Side-chain edits at the interface between a nanobody and an LprI family protein

The target was a Desulfovibrio protein of the lysozyme inhibitor LprI family, possibly a single domain of it: MNPPTGSQSTAPDADQDDFSPAQADSLFSPAYQACMDRAAGVTTDMQDCIAAELERLEKVIALKQVALAPVLGEERAKSLHEAVVAWESLRKNGSSAMYDPDGGTLSPLIASMWYLEQTARMAQWLNNLGENAE

The starting binder was a nanobody of 122 residues: QVQLVESGGGLVQAGASLRLSCAASGSISDNFMSVMGWYRQAPGKQRELVAAIFIGFGMKNYADSVKGRFTISRDRAKNMVYLQMNSLKPEDTAVYYCNFKDNDVGPPEESWGQGTQVTVSS

Predicted starting complex, target first:
Amino acid sequence: MNPPTGSQSTAPDADQDDFSPAQADSLFSPAYQACMDRAAGVTTDMQDCIAAELERLEKVIALKQVALAPVLGEERAKSLHEAVVAWESLRKNGSSAMYDPDGGTLSPLIASMWYLEQTARMAQWLNNLGENAE
Amino acid sequence: QVQLVESGGGLVQAGASLRLSCAASGSISDNFMSVMGWYRQAPGKQRELVAAIFIGFGMKNYADSVKGRFTISRDRAKNMVYLQMNSLKPEDTAVYYCNFKDNDVGPPEESWGQGTQVTVSS
């Protein structure tokens, strides 16, 4: 099956991106990636994808906290709790700092994607901490 | 300091296609919050976003007025960003600017090209 040949322009018709973001793939679920593909760059649909992935990740974080507390013991569980509290403040305030009120329609999306990234990294850290707590 | 140079503009008829190119010189970070994009400004109007690509994520975002007609893409090896513009309309007439935003840490860094004119005749 050949790509459509109707284009006489300098750009191909197909998904011909030179894109190498392996980090992004490891942070987010396949469902998120499929959602973003369907959103096709439409801001409101992209925000919906972000919201769904946030919901998934927040459940992962909550479950990992509960599971880790007895394994870590009292002192380390207290430290984890304080870290999660600080992280919650960090992602909220950092997302606000990423929002440029003069940045047009892209600015809220930038802030939302930063917020999502911090959430994914916390989930990843807790997963890794659980694997090493033994 | 990133320097951006646009090319590929011109005068075309409505319904035609054009491909804009943006050559970047200097180091572009592949962090998740770095964004390259295209903005346009018609006479008497404010500059508006046309399309953006999050360099680290590969995610693309389009203005409502161009979705389905325009496609942004990147060639990382050549340090190029492209805007394929299909089904051009007279309302697409504007100067098109390439933009780079480094949204990592500290004050935002932003670079703009000098612009390339696109004129779509009816």
């Amino acid at each position: 099956m050949n790509p459509p040949t109707g284009s006489q322009s300098t750009a191909p018709d197909a998904d011909q991106d030179d894109f190498s973001p392996a980090q992004a793939d490891s942070l987010f679920s396949p469902a998120y990636q499929a959602c973003m593909d369907r959103a096709a760059g439409v801001t409101t649909d992209m925000q919906d994808c972000i919201a769904a992935e946030l919901e998934r990740l927040e459940k992962v974080i909550a479950l990992k906290q509960v599971a880790l507390a007895p394994v870590l013991g009292e002192e380390r569980a207290k430290s984890l709790h304080e870290a999660v509290v600080a992280w919650e403040s960090l992602r909220k305030n950092g997302s606000s700092a990423m929002y440029d009120p003069d940045g047009g329609t892209l600015s809220p999306l930038i802030a939302s994607m930063w917020y999502l990234e911090q959430t994914a990294r916390m989930a990843q850290w807790l997963n890794n901490l659980g694997e090493n707590a033994e | 300091q990133v320097q951006l140079v646009e090319s590929g503009g011109g005068l075309v008829q409505a319904g035609a296609s054009l491909r804009l190119s943006c050559a970047a010189s200097g180091s572009i970070s592949d962090n998740f919050m770095s964004v390259m994009g295209w903005y346009r400004q018609a006479p008497g109007k404010q500059r508006e976003l046309v399309a953006a690509i999050f360099i680290g994520f590969g995610m693309k975002n389009y203005a409502d007025s161009v979705k389905g007609r325009f496609t942004i893409s990147r060639d990382r090896a050549k340090n190029m960003v492209y805007l394929q513009m299909n089904s051009l309309k007279p309302e697409d007439t504007a100067v098109y600017y390439c933009n780079f935003k480094d949204n990592d840490v500290g004050p935002p860094e932003e670079s703009w090209g000098q612009g390339t004119q696109v004129t779509v005749s009816s």

The site was largely helical and hydrophobic, built around target Leu106, Leu109, Ile110 and Met113 and extended by Phe28, Met36, Met46, Met98 and Trp114. Target Glu117, Asp17 and the loop from Gly41 to Thr43 offered polar groups. The nanobody met this surface mainly with CDR1, CDR2 and nearby framework residues. Numbering is sequential along each chain and follows no antibody scheme.

Binding was never measured, and all structures and outcomes here are computed predictions. Each trial edited the best design so far, called the parent.

Trial 1 made M33L/K60L. Binder Met33 in CDR1 had rested on target Met98, Ile110 and Trp114, and Lys60 in CDR2 had formed a salt bridge with target Asp17. The variant was expected to bind far more weakly than the parent. It could not be placed reliably on the target, and the effects of the two edits could not be separated.

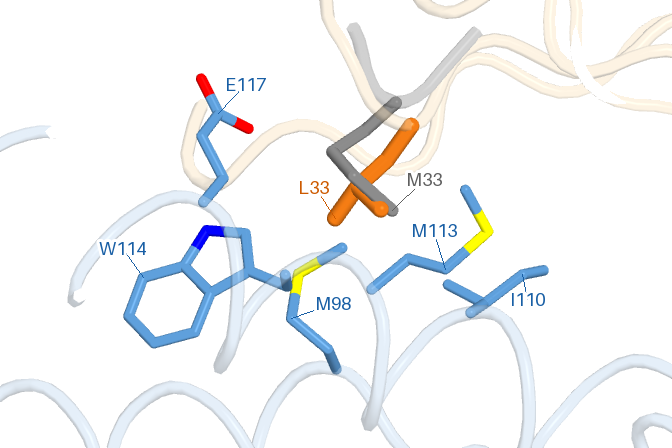
M33L overlaid on the parent's pose near target Met98, Ile110 and Trp114, with the old side chain gray, the new one orange and target residues blue. Each close-up shows one of several predicted models, with close polar atoms joined by dashes; the text follows the consensus of the predictions, so the two can differ.

Trial 2, F54G, removed a CDR2 ring that lay against target Leu106, Leu109, Ile110 and Met113. Predicted binding was judged far worse than the parent's. No dependable pose emerged, probably because glycine left the hydrophobic centre of the site uncovered.

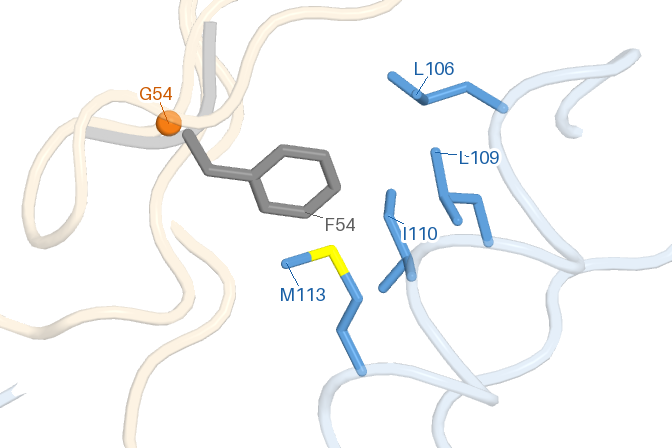
F54G overlaid on the parent's pose, with target Leu106, Leu109, Ile110 and Met113.

Trial 3, F54S/F57I, replaced the same ring along with binder Phe57, which touched target Phe28 and Met113. Computationally, the variant bound much less favorably than the parent. Its placement was again uncertain. A small polar serine would be a poor substitute for Phe54, although Ile57 may have contributed.

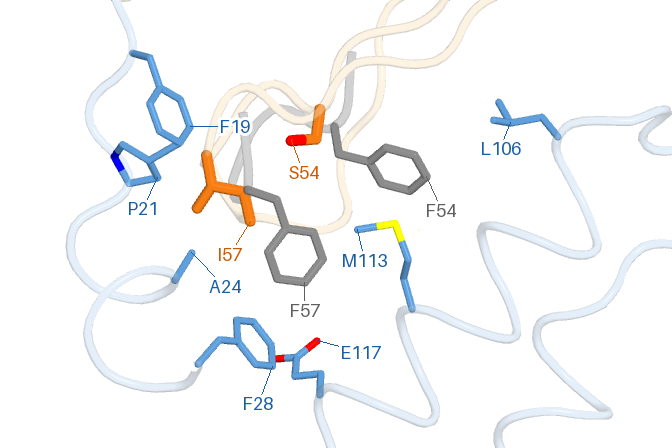
F54S/F57I overlaid on the parent's pose, near target Phe28, Leu106 and Met113.

Trial 4, F32D/F54Y, added a hydroxyl to that ring and replaced CDR1 Phe32, which contacted target Gln23, Leu27 and Glu117. Binding was predicted to be far weaker than the parent's, with no trustworthy pose. Either an acid near Glu117 or a hydroxyl buried among nonpolar groups could have been responsible.

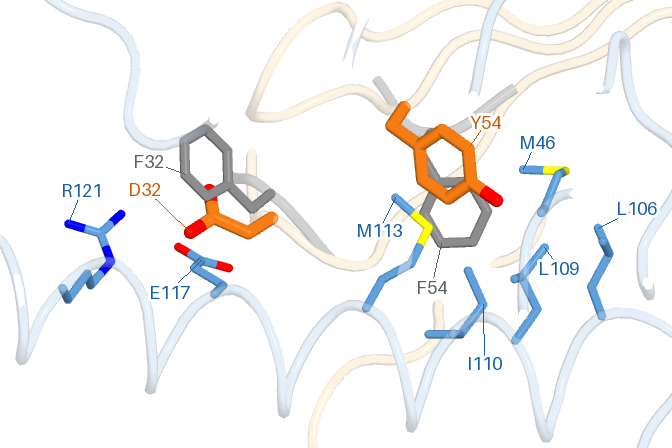
F32D/F54Y with target Leu109, Met113 and Glu117.

Trial 5 made F57P/M59L in CDR2, where Phe57 lay on target Phe28 and Met113, and Met59 on target Met36 and Met113. Modelled binding was judged far better, and the variant became the parent. Leu59 kept both partners, while Pro57 only grazed Met113, so the ring at 57 was evidently dispensable. Proline may have stiffened the loop, or leucine may have fitted with less loss of flexibility than methionine.

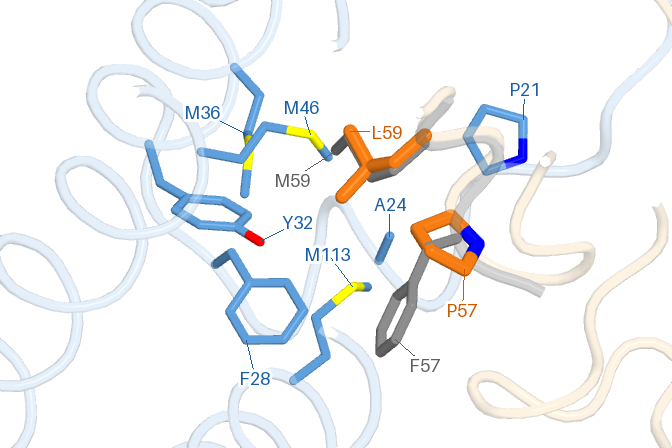
F57P/M59L with target Phe28, Met36 and Met113.

Trial 6, F32S/L59M, replaced binder Phe32, now against target Phe28 and Glu117, and restored methionine beside target Met36 and Met113. In the computation it bound less favorably than the parent. Ser32 hydrogen-bonded to Glu117, Met59 also reached target Tyr32, and binder Lys101 gained a salt bridge with target Asp100. These additions apparently did not compensate for losing the ring, the leucine or both.

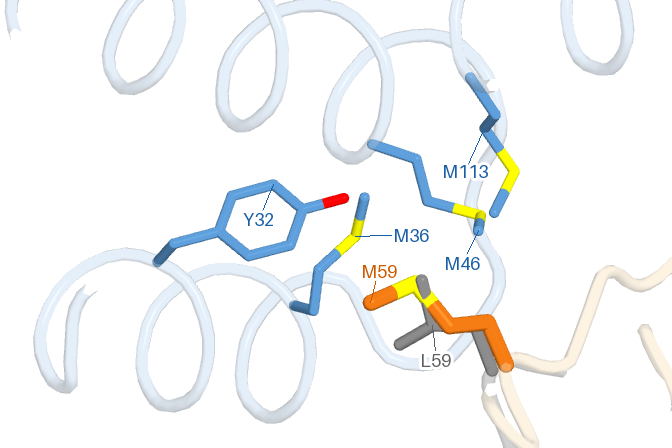
L59M with target Tyr32, Met36, Met46 and Met113.

Trial 7 made D30R/V35T in CDR1. Asp30 had no stable partner, and Val35 brushed target Leu106 and Ile110. The variant was expected to bind more weakly than the parent. The binder shifted, with Thr35 against Leu106 and Arg30 still unengaged. A hydroxyl beside this nonpolar patch may have been costly, though the charge reversal could also have mattered.

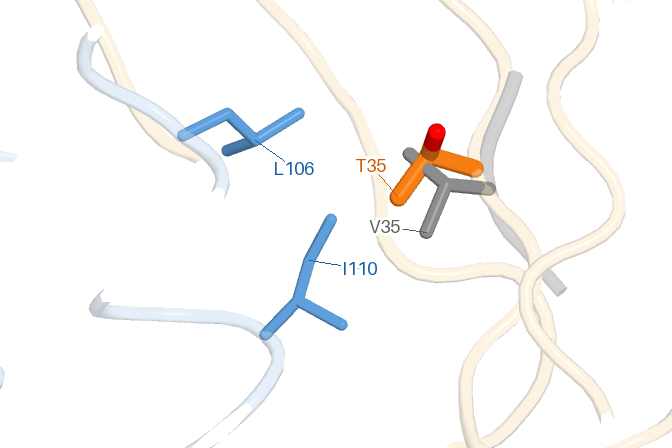
V35T with target Leu106 and Ile110.

Trial 8, G56Q, gave a side chain to a CDR2 glycine that lightly touched target Ser20. Its predicted binding was judged worse than the parent's. Gln56 hydrogen-bonded to target Gln23, but binder Tyr62 lost its packing on target Gly41, suggesting a local gain paid for elsewhere.

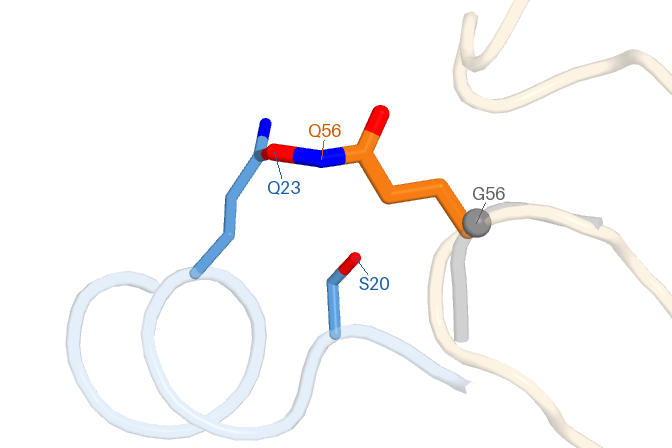
G56Q with target Ser20 and Gln23.

Trial 9, G56S, put a smaller residue at the same position by target Ser20. Computationally, it bound less well than the parent. The pose moved and Ser56 only skimmed target Phe19 and Ser20. Glycine's backbone freedom may have suited the loop while proline followed it.

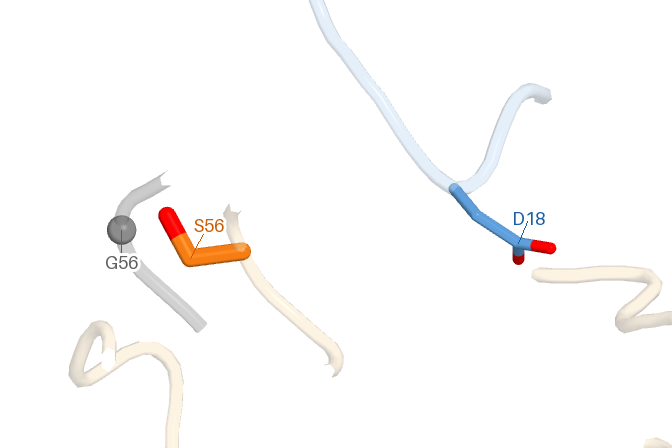
G56S with target Asp18.

Trial 10, N103F, changed a CDR3 asparagine that rested on target Met98. The variant was predicted to bind more strongly and became the parent. Phe103 kept Met98 and also reached target Ile110, so the gain probably came from covering more hydrophobic surface with a ring in place of a polar amide.

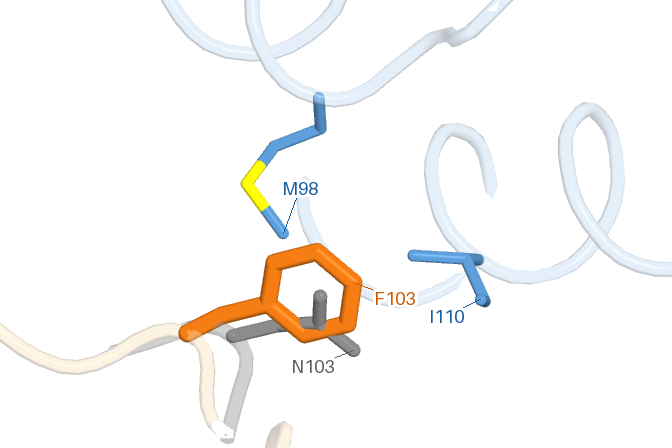
N103F with target Met98 and Ile110.

Trial 11 applied G56Q to this new parent, whose Gly56 grazed target Phe19 and Ser20. Modelled binding was judged worse. Gln56 settled against Phe19 and binder Lys60 gained a salt bridge with target Asp15, so the contacts did not explain the decline.

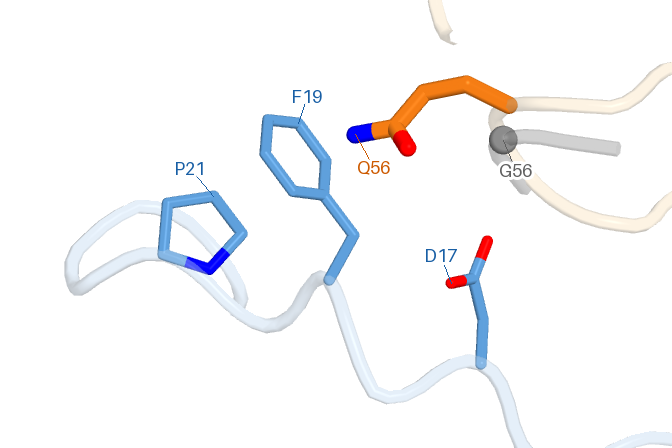
G56Q with target Asp17, Phe19 and Pro21.

Trial 12, G56Q/P57Q, changed that glycine together with binder Pro57, which lightly touched target Phe19, Ala24 and Met113. Computationally, the variant bound more favorably, and both edits were carried forward. Neither glutamine made more than glancing contact. Binder Met33 lost target Met98, binder Phe54 lost target Leu106, and binder Asp104 approached the like charge of target Glu117, none of which explained a gain. Since G56Q alone had set the same parent back, P57Q made the difference, perhaps by letting the loop accommodate Gln56.

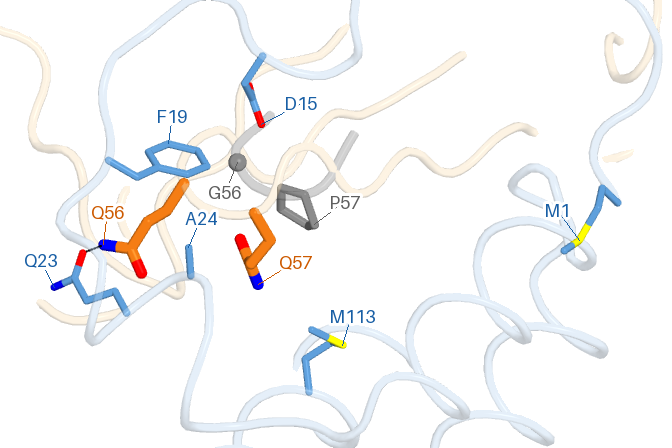
G56Q/P57Q with target Phe19, Ala24 and Met113.

Trial 13, K60R, replaced a CDR2 lysine by then in only marginal contact with target Gly41 and Met46. Binding was expected to be on par with the parent, which was retained. Arg60 formed a salt bridge with target Asp17 in a shifted pose. Such a pair may gain little over leaving both charges in water.

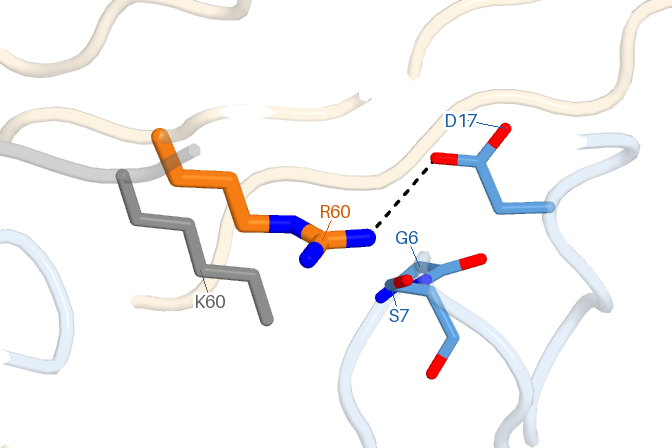
K60R with target Gly6, Ser7 and Asp17.

Trial 14 made F32S/L59F. Binder Phe32 lay against target Phe28, Met113 and Glu117, and Leu59 against target Met36, Met46 and Met113. Predicted binding was judged worse than the parent's. The binder moved, and Ser32 kept only a hydrogen bond to Glu117, while Phe59 reached target Tyr32 and Gln33 but left Met46. Lost packing at 32 and excess bulk at 59 were both plausible causes.

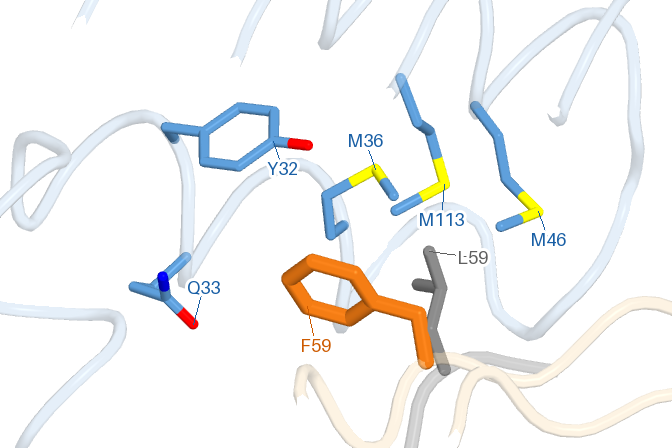
L59F with target Tyr32, Gln33, Met36 and Met113.

Trial 15, F32V, changed only the ring that spanned target Phe28, Met113 and Glu117. In the computation it bound less favorably than the parent. Val32 touched just Glu117, and although the shifted pose restored some packing elsewhere, binder Met33 lost target Ile110. Valine is also hydrophobic, so the ring's reach seemed to matter.

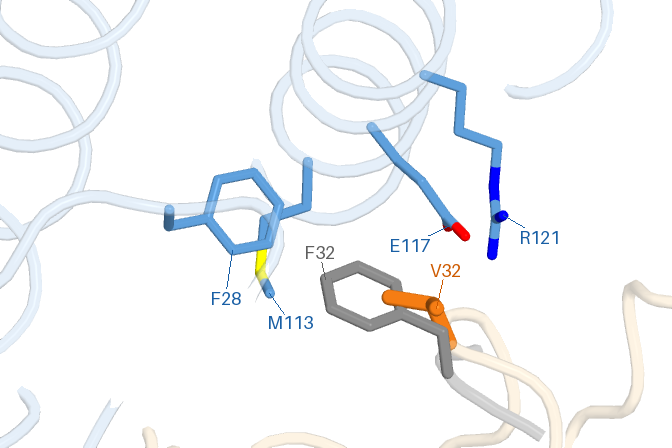
F32V with target Phe28, Met113 and Glu117.

Trial 16, F32P/G58A, replaced the same ring and a CDR2 glycine with no lasting target contact. The variant was expected to bind far more weakly than the parent. The pose shifted, Pro32 touched only target Glu117, and Ala58 found no partner. Beyond the missing ring, either edit may have strained its loop's backbone.

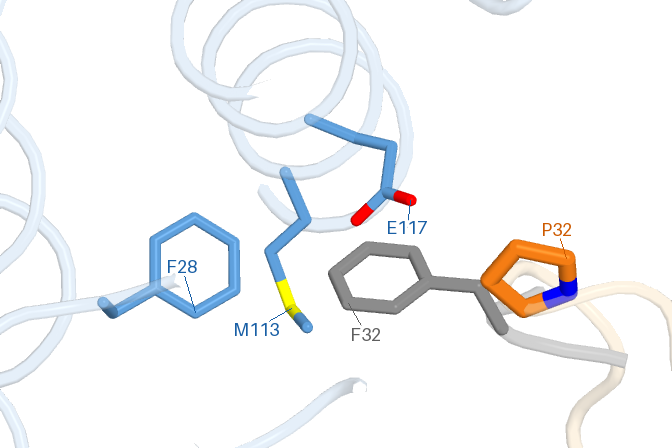
F32P with target Phe28, Met113 and Glu117.

Trial 17, F32D/N61I, altered Phe32 together with CDR2 Asn61, which hydrogen-bonded to target Thr43 and the Gly41 backbone while resting on Met46 and Leu109. Modelled binding was judged far worse than the parent's, and no reliable pose was found. Isoleucine's side chain cannot make those bonds, and Asp32 may have been repelled by target Glu117.

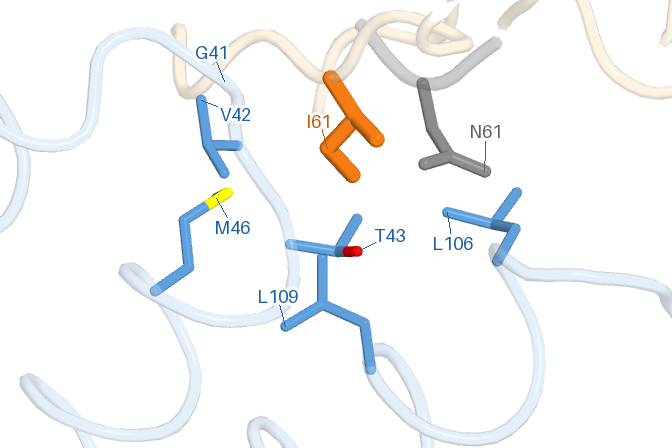
N61I with target Gly41, Thr43, Met46 and Leu109.

Trial 18, N61G, removed only the amide side chain that held target Gly41 and Thr43. Computationally, it bound much less favorably than the parent and could not be placed with confidence. This single edit suggested that Asn61 anchored the binder to the target loop.

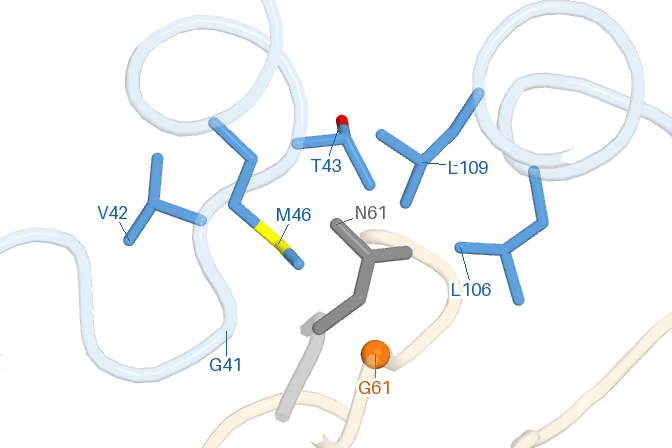
N61G with target Gly41, Thr43, Met46 and Leu109.

The best design was therefore that of trial 12, which differed from the start by G56Q/F57Q/M59L/N103F. It was predicted to bind far better than the starting nanobody, through a confidently modelled interface.

Its sequence was: QVQLVESGGGLVQAGASLRLSCAASGSISDNFMSVMGWYRQAPGKQRELVAAIFIQQGLKNYADSVKGRFTISRDRAKNMVYLQMNSLKPEDTAVYYCNFKDFDVGPPEESWGQGTQVTVSS

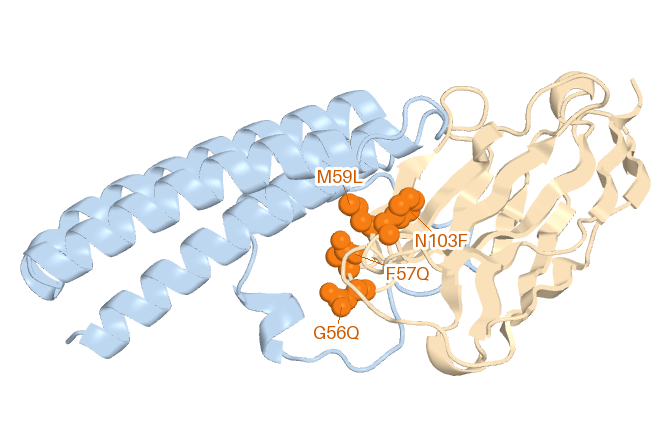
The final complex, with the target pale blue, the binder pale orange and side chains that differ from the start as orange spheres.

Overall, the predictions favored a binder that covered the target's hydrophobic helices and kept a polar anchor beside them. Binder Phe54 lay over target Leu109, Ile110 and Met113, binder Phe32 reached target Phe28 and Met113, and a phenylalanine at 103 added cover on target Ile110. The small amide of binder Asn61 held target Gly41 and Thr43, next to a backbone hydrogen bond from binder Tyr62. Medium-sized nonpolar side chains, Met33 and Leu59, completed the binder's packing, though neither was tested alone. Positions 56 and 57 were best treated as a pair, since glutamine at 56 was favored with glutamine after it but not with proline. The predictions disfavored variants with smaller or more polar residues at 32 or 54, or without the amide at 61, and an added hydrogen bond or salt bridge at the edge of the site was no assurance of a better design.